# Substitutions in a nanobody designed against the Jupbevirus coat protein

The target is the Jupbevirus coat protein: MAIANVVIADATPVTPVNHTFVPIADGKNMRWINDTGAQTLAGQETLAVDVNRSVNAKEPHTSSLKIYDPVEILGVGGTYAVDHSCSSDVRFKFATNSTAQERLNQVRMTKNALTALETYLSGPIPWL

The starting nanobody, numbered sequentially along its chain, is: QVQLVESGGGLVQTGGSLRLSCAASGRTISDYAMGWFRQAPGKEREFVSSINSDGGVMFYANSVKGRFTISRDNAKNTVYLQMNSLKAEDTAVYYCAAKYEYDLLKLDEETFDYWGQGTQVTVSS

The predicted pose of the binder on its target:
């Protein structure tokens, strides 16, 4: 099956905004883009998943998830450019002899921790 | 263990809209990814849309992108498919399906564990 369009909701109050990512590559290096509203190629949102399996017993297997969210501004002279961006880079390292359940547990615990700590991670002064 | 019952199908003209519902019983769907599939006469069942357990991630087949919207209400144990701008090629039996939320990128019908009986949608010119 070809990979599908992925729609991811954000945290915009009162109505979350849906970000639609259209696939541009599949396999072990999956890529999606969201060009809605983008004025330049650099202004596109991207979603990337990479799965790397080590052929070297001393190097771990890795899986990664990356989200890039640029913001464009109309510059002097009328040309759009990226003004700033936020990104996430989640990287999992698995022992070469790890079981499928161990790898799933690592990913699930990360998901649950992000849910529990969302406000803390996004706030400027969460300890107050 | 999970029982799924679709409703909301019917006859509609091209360009029209329908909203399908899938009521679940036996277990709460809060731990499940939910999906919609369809099967036209003489064709294999195909993926339409799916949604993760909390509703934050949705998948759509290219053929329905921009026209169909999946949603869920875990408190009512129900999933919905809003179908807009209907075309003749949307004519099919629509099935609700559930799988334990595990690998959402695997959208093949054999990865779904529970299925409803289907509801007929017919789009006439």
């Amino acid at each position: 099956m070809a990979i599908a369009n992925v729609v991811i909701a954000d945290a915009t109050p009162v109505t979350p905004v849906n970000h639609t990512f259209v696939p541009i590559a599949d396999g072990k290096n999956m890529r999606w883009i969201n060009d809605t509203g983008a004025q330049t190629l650099a202004g596109q949102e991207t979603l990337a998943v990479d799965v790397n399996r080590s052929v070297n017993a001393k190097e771990p297997h890795t899986s990664s998830l990356k989200i890039y969210d640029p913001v464009e501004i109309l510059g002097v002279g009328g040309t759009y450019a990226v003004d700033h961006s936020c990104s996430s880079d989640v990287r999992f390292k698995f022992a070469t002899n790890s079981t499928a359940q161990e790898r799933l547990n690592q990913v699930r615990m990360t998901k649950n921790a992000l849910t529990a700590l969302e406000t803390y991670l996004s706030g400027p002064i969460p300890w107050l | 263990q999970v029982q799924l019952v679709e409703s909301g199908g019917g006859l509609v003209q091209t360009g029209g809209s329908l909203r399908l519902s899938c009521a679940a019983s036996g277990r709460t769907i809060s731990d499940y990814a939910m999906g919609w599939f369809r099967q036209a006469p003489g064709k294999e069942r195909e993926f339409v849309s799916s949604i993760n357990s909390d509703g934050g991630v949705m998948f759509y087949a290219n053929s329905v992108k921009g026209r169909f919207t999946i949603s869920r209400d875990n408190a009512k144990n129900t999933v919905y498919l809003q179908m807009n701008s209907l075309k003749a090629e949307d004519t099919a039996v629509y099935y609700c399906a559930a799988k334990y939320e595990y690998d959402l990128l695997k959208l093949d019908e054999e990865t779904f564990d529970y299925w409803g009986q289907g509801t007929q949608v017919t789009v006439s010119s």

All structures and outcomes described here are computational predictions, and none has been tested experimentally.

## The CDR3 contact with target A4

The first variant, L107W, replaces a CDR3 leucine that only grazes target A4. Expected binding is essentially unchanged, and the starting design remains the baseline. The tryptophan finds no lasting contact, so its extra surface apparently goes unused.

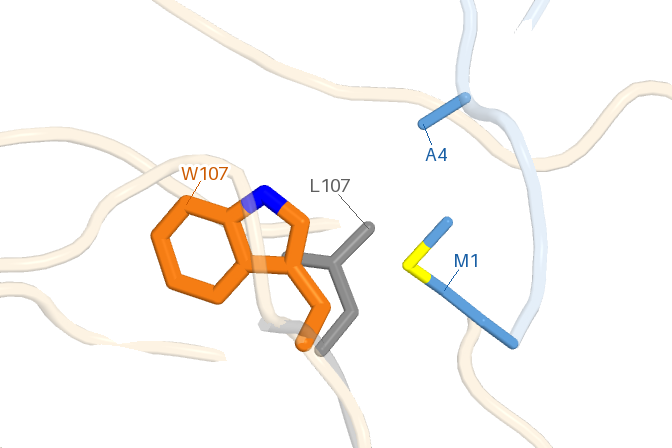
L107W near target M1 and A4, with the old side chain in gray, the new one in orange and target residues in blue. Only one of the repeated predictions is pictured each time, with dashes for its possible hydrogen bonds; only those that persist from model to model count as bonds in the text.

## CDR2 and the target's N-terminal strand

G56Y alters a glycine whose backbone hydrogen-bonds to that of target A9. The variant is expected to be a stronger binder and becomes the baseline. The tyrosine keeps the bond and rests against A9, while binder V57 gains contact with target I8. Added side-chain packing around the backbone pairing probably accounts for the gain.

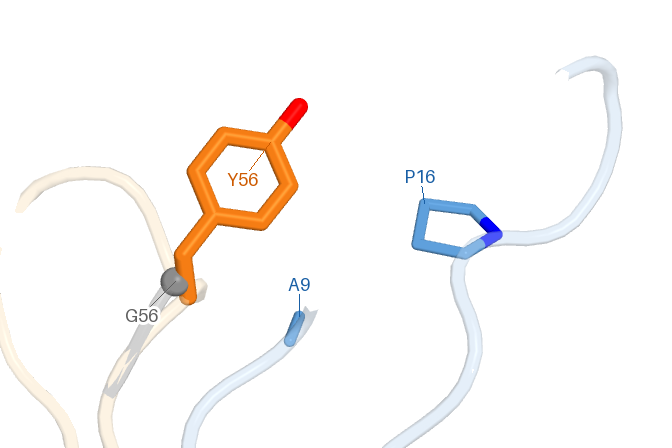
G56Y beside target A9 and P16.

Binder M58 lies against target V7 and shares a backbone hydrogen bond with it. Substituting M58E gives a weaker predicted binder. Both contacts survive, and binder E101 and Y102 even gain contacts with target R108 and L104, respectively. The contacts do not explain the loss, although placing a charge beside a nonpolar valine may be costly.

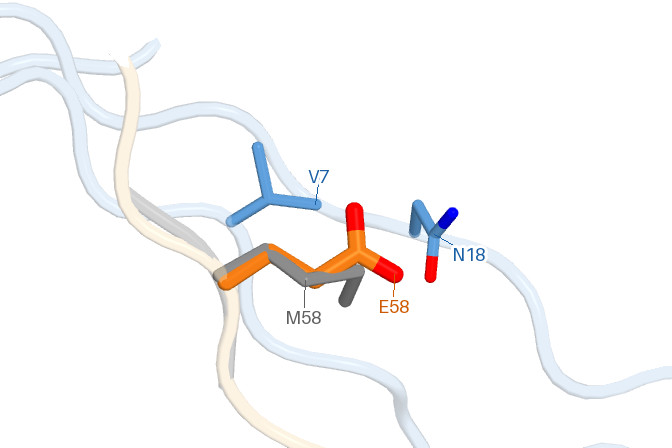
M58E beside target V7 and N18.

V57A shortens the valine that sits against target I8. A much weaker binder is expected. The alanine only brushes target V7 and I8, which suggests that valine's two methyl groups are needed to fill this space.

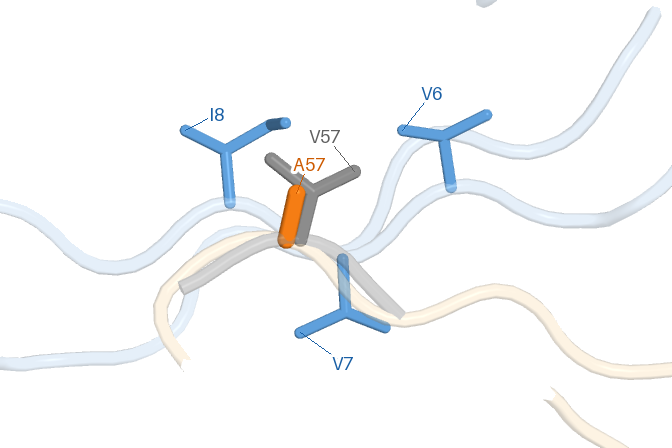
V57A with target V6, V7 and I8.

V57W exchanges the same valine, the partner of target I8, for tryptophan. This too is expected to bind far more weakly than the baseline. The binding arrangement cannot be modelled reliably, so a poor fit of the large ring is only a conjecture.

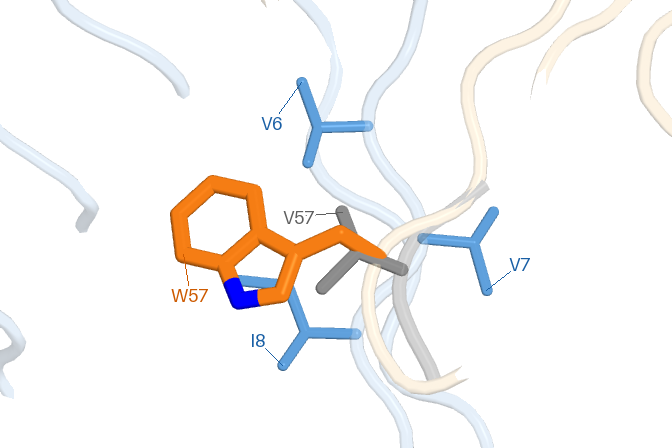
V57W with target V6, V7 and I8.

## CDR3 and the strand contact at target V7

E109P changes a CDR3 glutamate that has no stable contact with the target. The result is a stronger predicted binder, and G56Y/E109P becomes the baseline. Proline makes no lasting contact either, so any explanation is indirect: its restricted backbone may help hold the loop in a suitable shape.

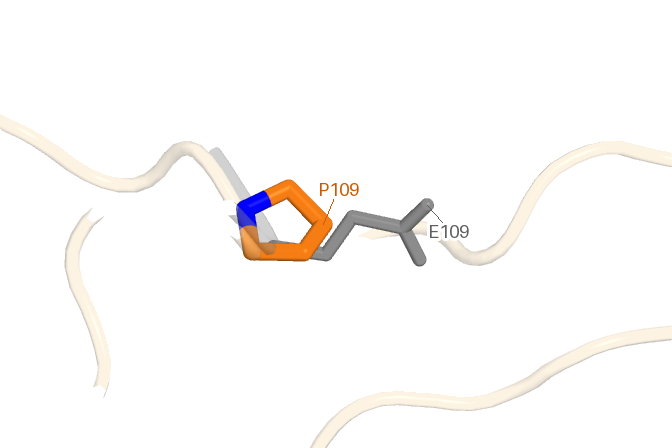
E109P, with no target residue near enough to be drawn.

M58E/Y102S/L105F replaces the methionine paired with target V7, the tyrosine against target helix residue L104, and the leucine against target M30 and W32. Predicted binding falls sharply. E58 retains the V7 contacts, but S102 loses the helix and F105 keeps only W32. Reduced nonpolar packing is a plausible cause, though no single substitution can be blamed from this variant.

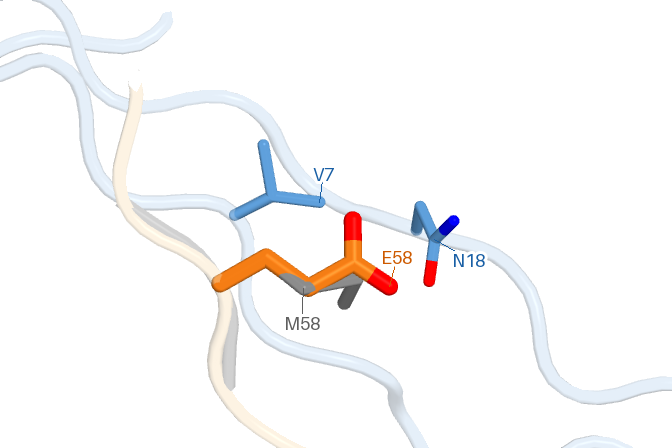
M58E, from M58E/Y102S/L105F, beside target V7 and N18.

M58E is next made alone on the baseline containing P109, again replacing the methionine against target V7. The variant is expected to be a weaker binder. Its backbone bond and packing persist, so the cost may again lie in the glutamate's charge.

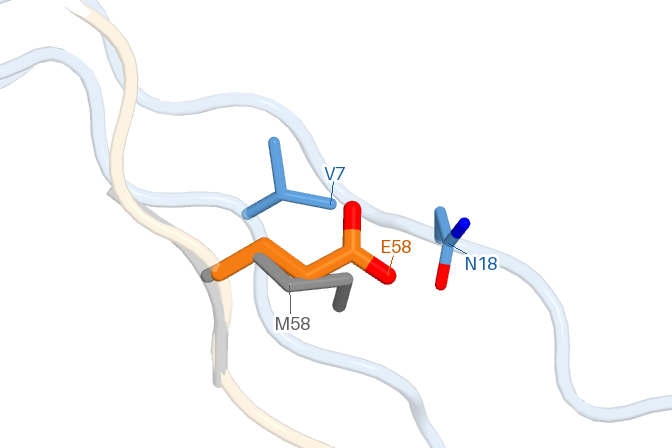
The single substitution M58E beside target V7 and N18.

L105F alone enlarges the leucine that rests on target M30 and W32. The prediction is for weaker binding. Phenylalanine keeps W32 but exchanges M30 for target M1, suggesting that in this loop the ring cannot settle where the leucine does.

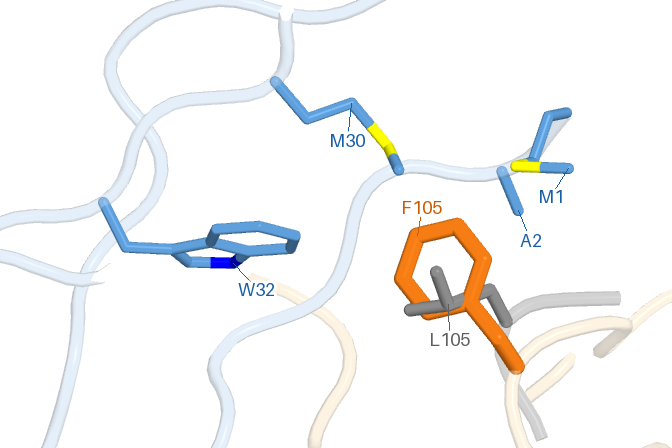
L105F among target M1, A2, M30 and W32.

## The contacts at target I8, A9 and the helix

Y56D replaces the tyrosine that covers target A9 and bonds to its backbone. A weaker binder is expected. Aspartate preserves the hydrogen bond but loses the packing, consistent with a side chain too short and polar to cover the alanine.

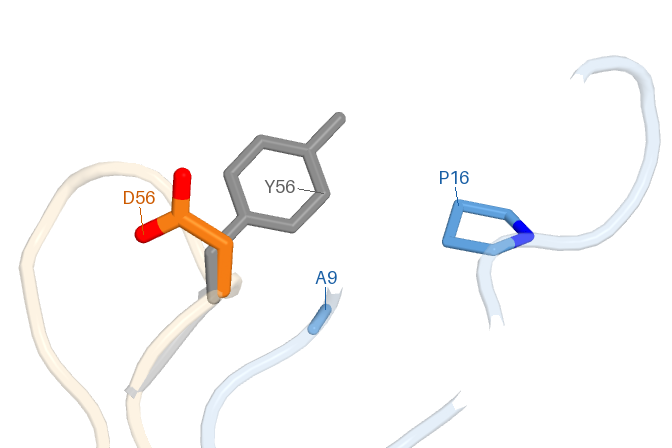
Y56D beside target A9 and P16.

Y56L/E101I/Y102L changes that same tyrosine at target A9, a glutamate that skims target R108 and K111, and the tyrosine against target L104. The combination is expected to bind more weakly. L56 keeps both A9 contacts, whereas neither I101 nor L102 holds on to the target. Loss of the helix contact may contribute, but the three effects are not separated.

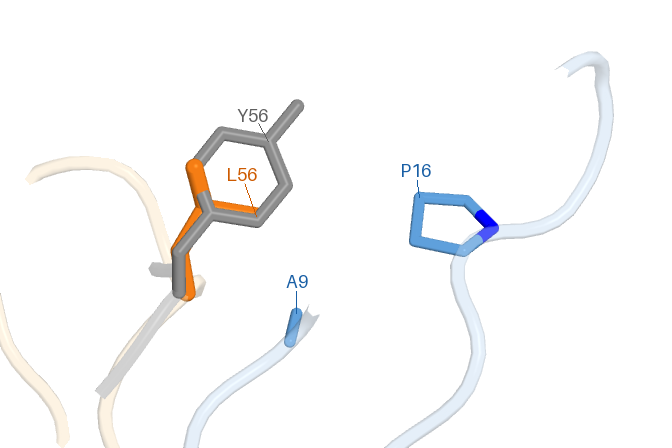
Y56L, from Y56L/E101I/Y102L, beside target A9 and P16.

Y102D/L105G/P109E alters the tyrosine on target L104, the leucine on target M30 and W32, and the proline, which has no stable partner. This variant is expected to be a far weaker binder. D102 forms a salt bridge with target K111, but G105 and E109 make no lasting contact, and binder V57 loses target I8. The salt bridge seems unable to offset lost packing and a presumably more flexible loop.

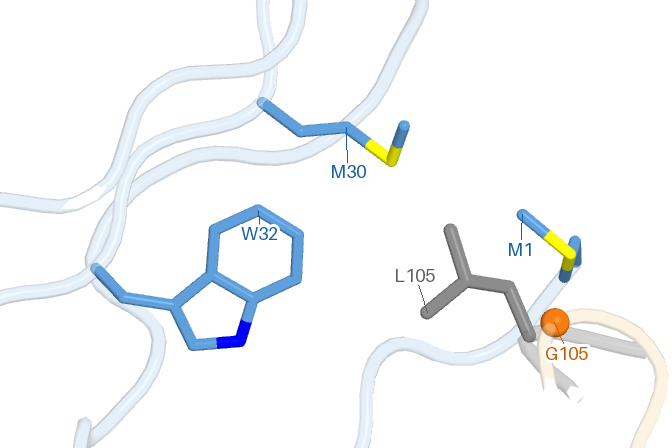
L105G, from Y102D/L105G/P109E, near target M1, M30 and W32.

V57I adds one carbon to the valine against target I8. Expected binding is much weaker. Isoleucine loses I8 and only grazes target V6 and V7. Since alanine and tryptophan also fare badly, the position appears to demand a close match in size and shape.

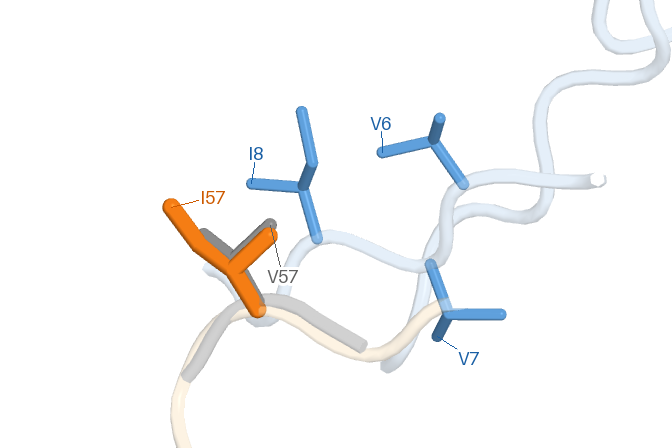
V57I with target V6, V7 and I8.

Y56F removes the hydroxyl from the tyrosine lying on target A9. The variant is expected to bind about as well as the baseline, which keeps its tyrosine. Phenylalanine preserves both the backbone bond and the packing, implying that the hydroxyl adds little.

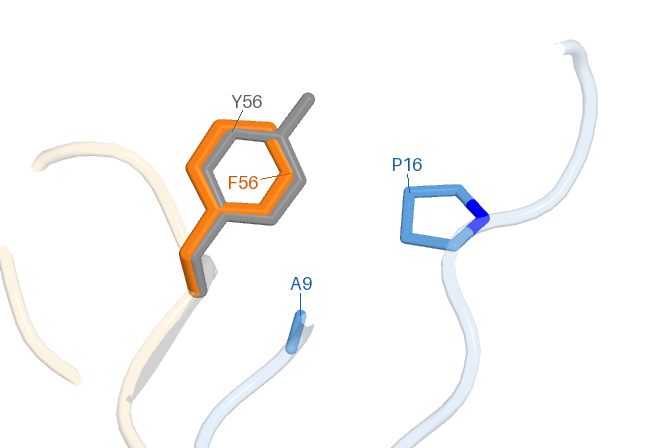
Y56F beside target A9 and P16.

## Both loops at the target's N-terminus

M58E/K99G/L105F replaces the methionine at target V7, a CDR3 lysine without stable target contact, and the leucine on target M30 and W32. The variant is expected to be a stronger binder, and all three substitutions enter the baseline. E58 keeps the V7 contacts, and G99 has no lasting partner. F105 now lies against target I3 and M30 and forms a backbone hydrogen bond with target A4, while binder L107 gains packing against target A2 and A4.

M58E and L105F each weaken predicted binding alone, so their effects depend on context. Glycine may let CDR3 adopt a shape that accommodates the ring, but K99G is never examined separately and cannot be given the credit.

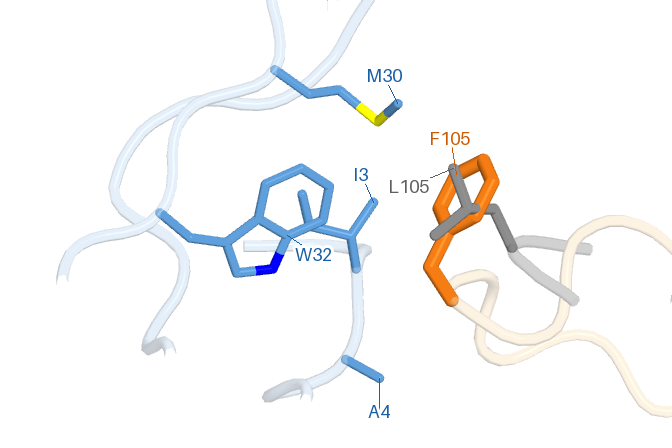
L105F, from M58E/K99G/L105F, among target I3, A4, M30 and W32.

F105L restores leucine in place of the phenylalanine that contacts target I3, A4 and M30. A far weaker binder is predicted. Leucine lacks the A4 hydrogen bond and merely brushes target A2 and M30, and a new salt bridge from binder E101 to target K111 does not compensate. In this background the ring probably seats the loop against the target's N-terminus, although the earlier background favors leucine.

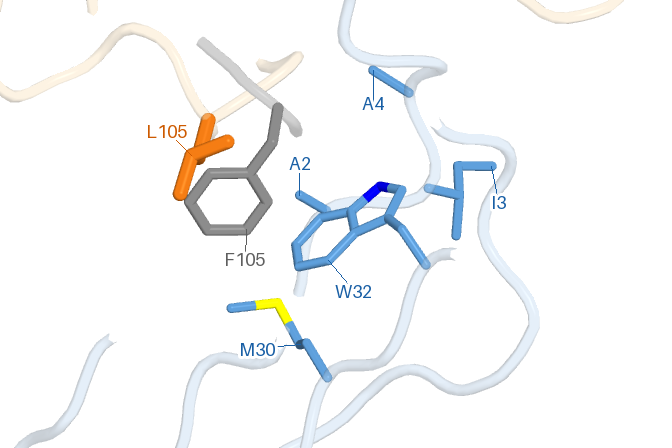
F105L among target A2, I3, A4, M30 and W32.

F59I substitutes the CDR2 phenylalanine that covers target A4 and V6. The variant is expected to bind much more weakly. Isoleucine makes only glancing contact with target A4 and N5. Binder F105 shifts onto target V6, giving up I3, M30 and the A4 hydrogen bond, while binder E101 pairs with target K111. F59 therefore seems both to cover the strand and to keep CDR3 in position.

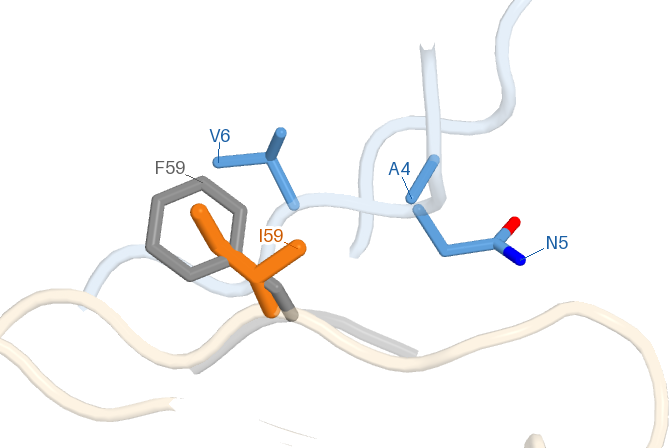
F59I beside target A4, N5 and V6.

## The interface as a whole

The best design is G56Y/M58E/K99G/L105F/E109P. Its interface is modelled with confidence, and it is expected to be a far stronger binder than the starting nanobody.

Its sequence is: QVQLVESGGGLVQTGGSLRLSCAASGRTISDYAMGWFRQAPGKEREFVSSINSDGYVEFYANSVKGRFTISRDNAKNTVYLQMNSLKAEDTAVYYCAAGYEYDLFKLDPETFDYWGQGTQVTVSS

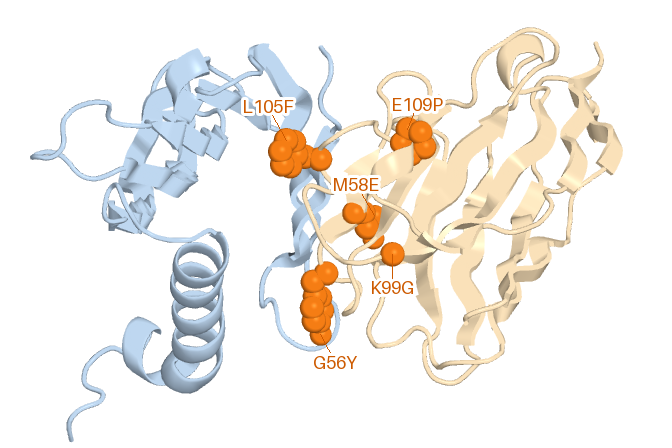
The final complex, with the target in pale blue, the binder in pale orange and side chains that differ from the start as orange spheres.

The predictions favor a binder that pairs with the target's N-terminal strand and surrounds that pairing with nonpolar contacts. Binder positions 56, 58 and 60 make backbone hydrogen bonds to target A9, V7 and N5, respectively, and framework K65 rests against target N5 and V22. The preferred side chains are an aromatic ring at 56, valine at 57 and phenylalanine at 59. At 58, methionine is favored over glutamate as a single change, and glutamate is carried forward only together with K99G/L105F.

In CDR3, the predictions favor proline at 109 and a hydrophobic residue at 105 that suits the surrounding sequence. This is leucine alongside M58 and K99, but phenylalanine alongside E58 and G99, where F105 and L107 together cover target A2, I3 and A4. The changes to avoid are resizing V57, placing aspartate at 56, removing the ring at 59, and giving up nonpolar packing, even where a salt bridge to target K111 appears in its place.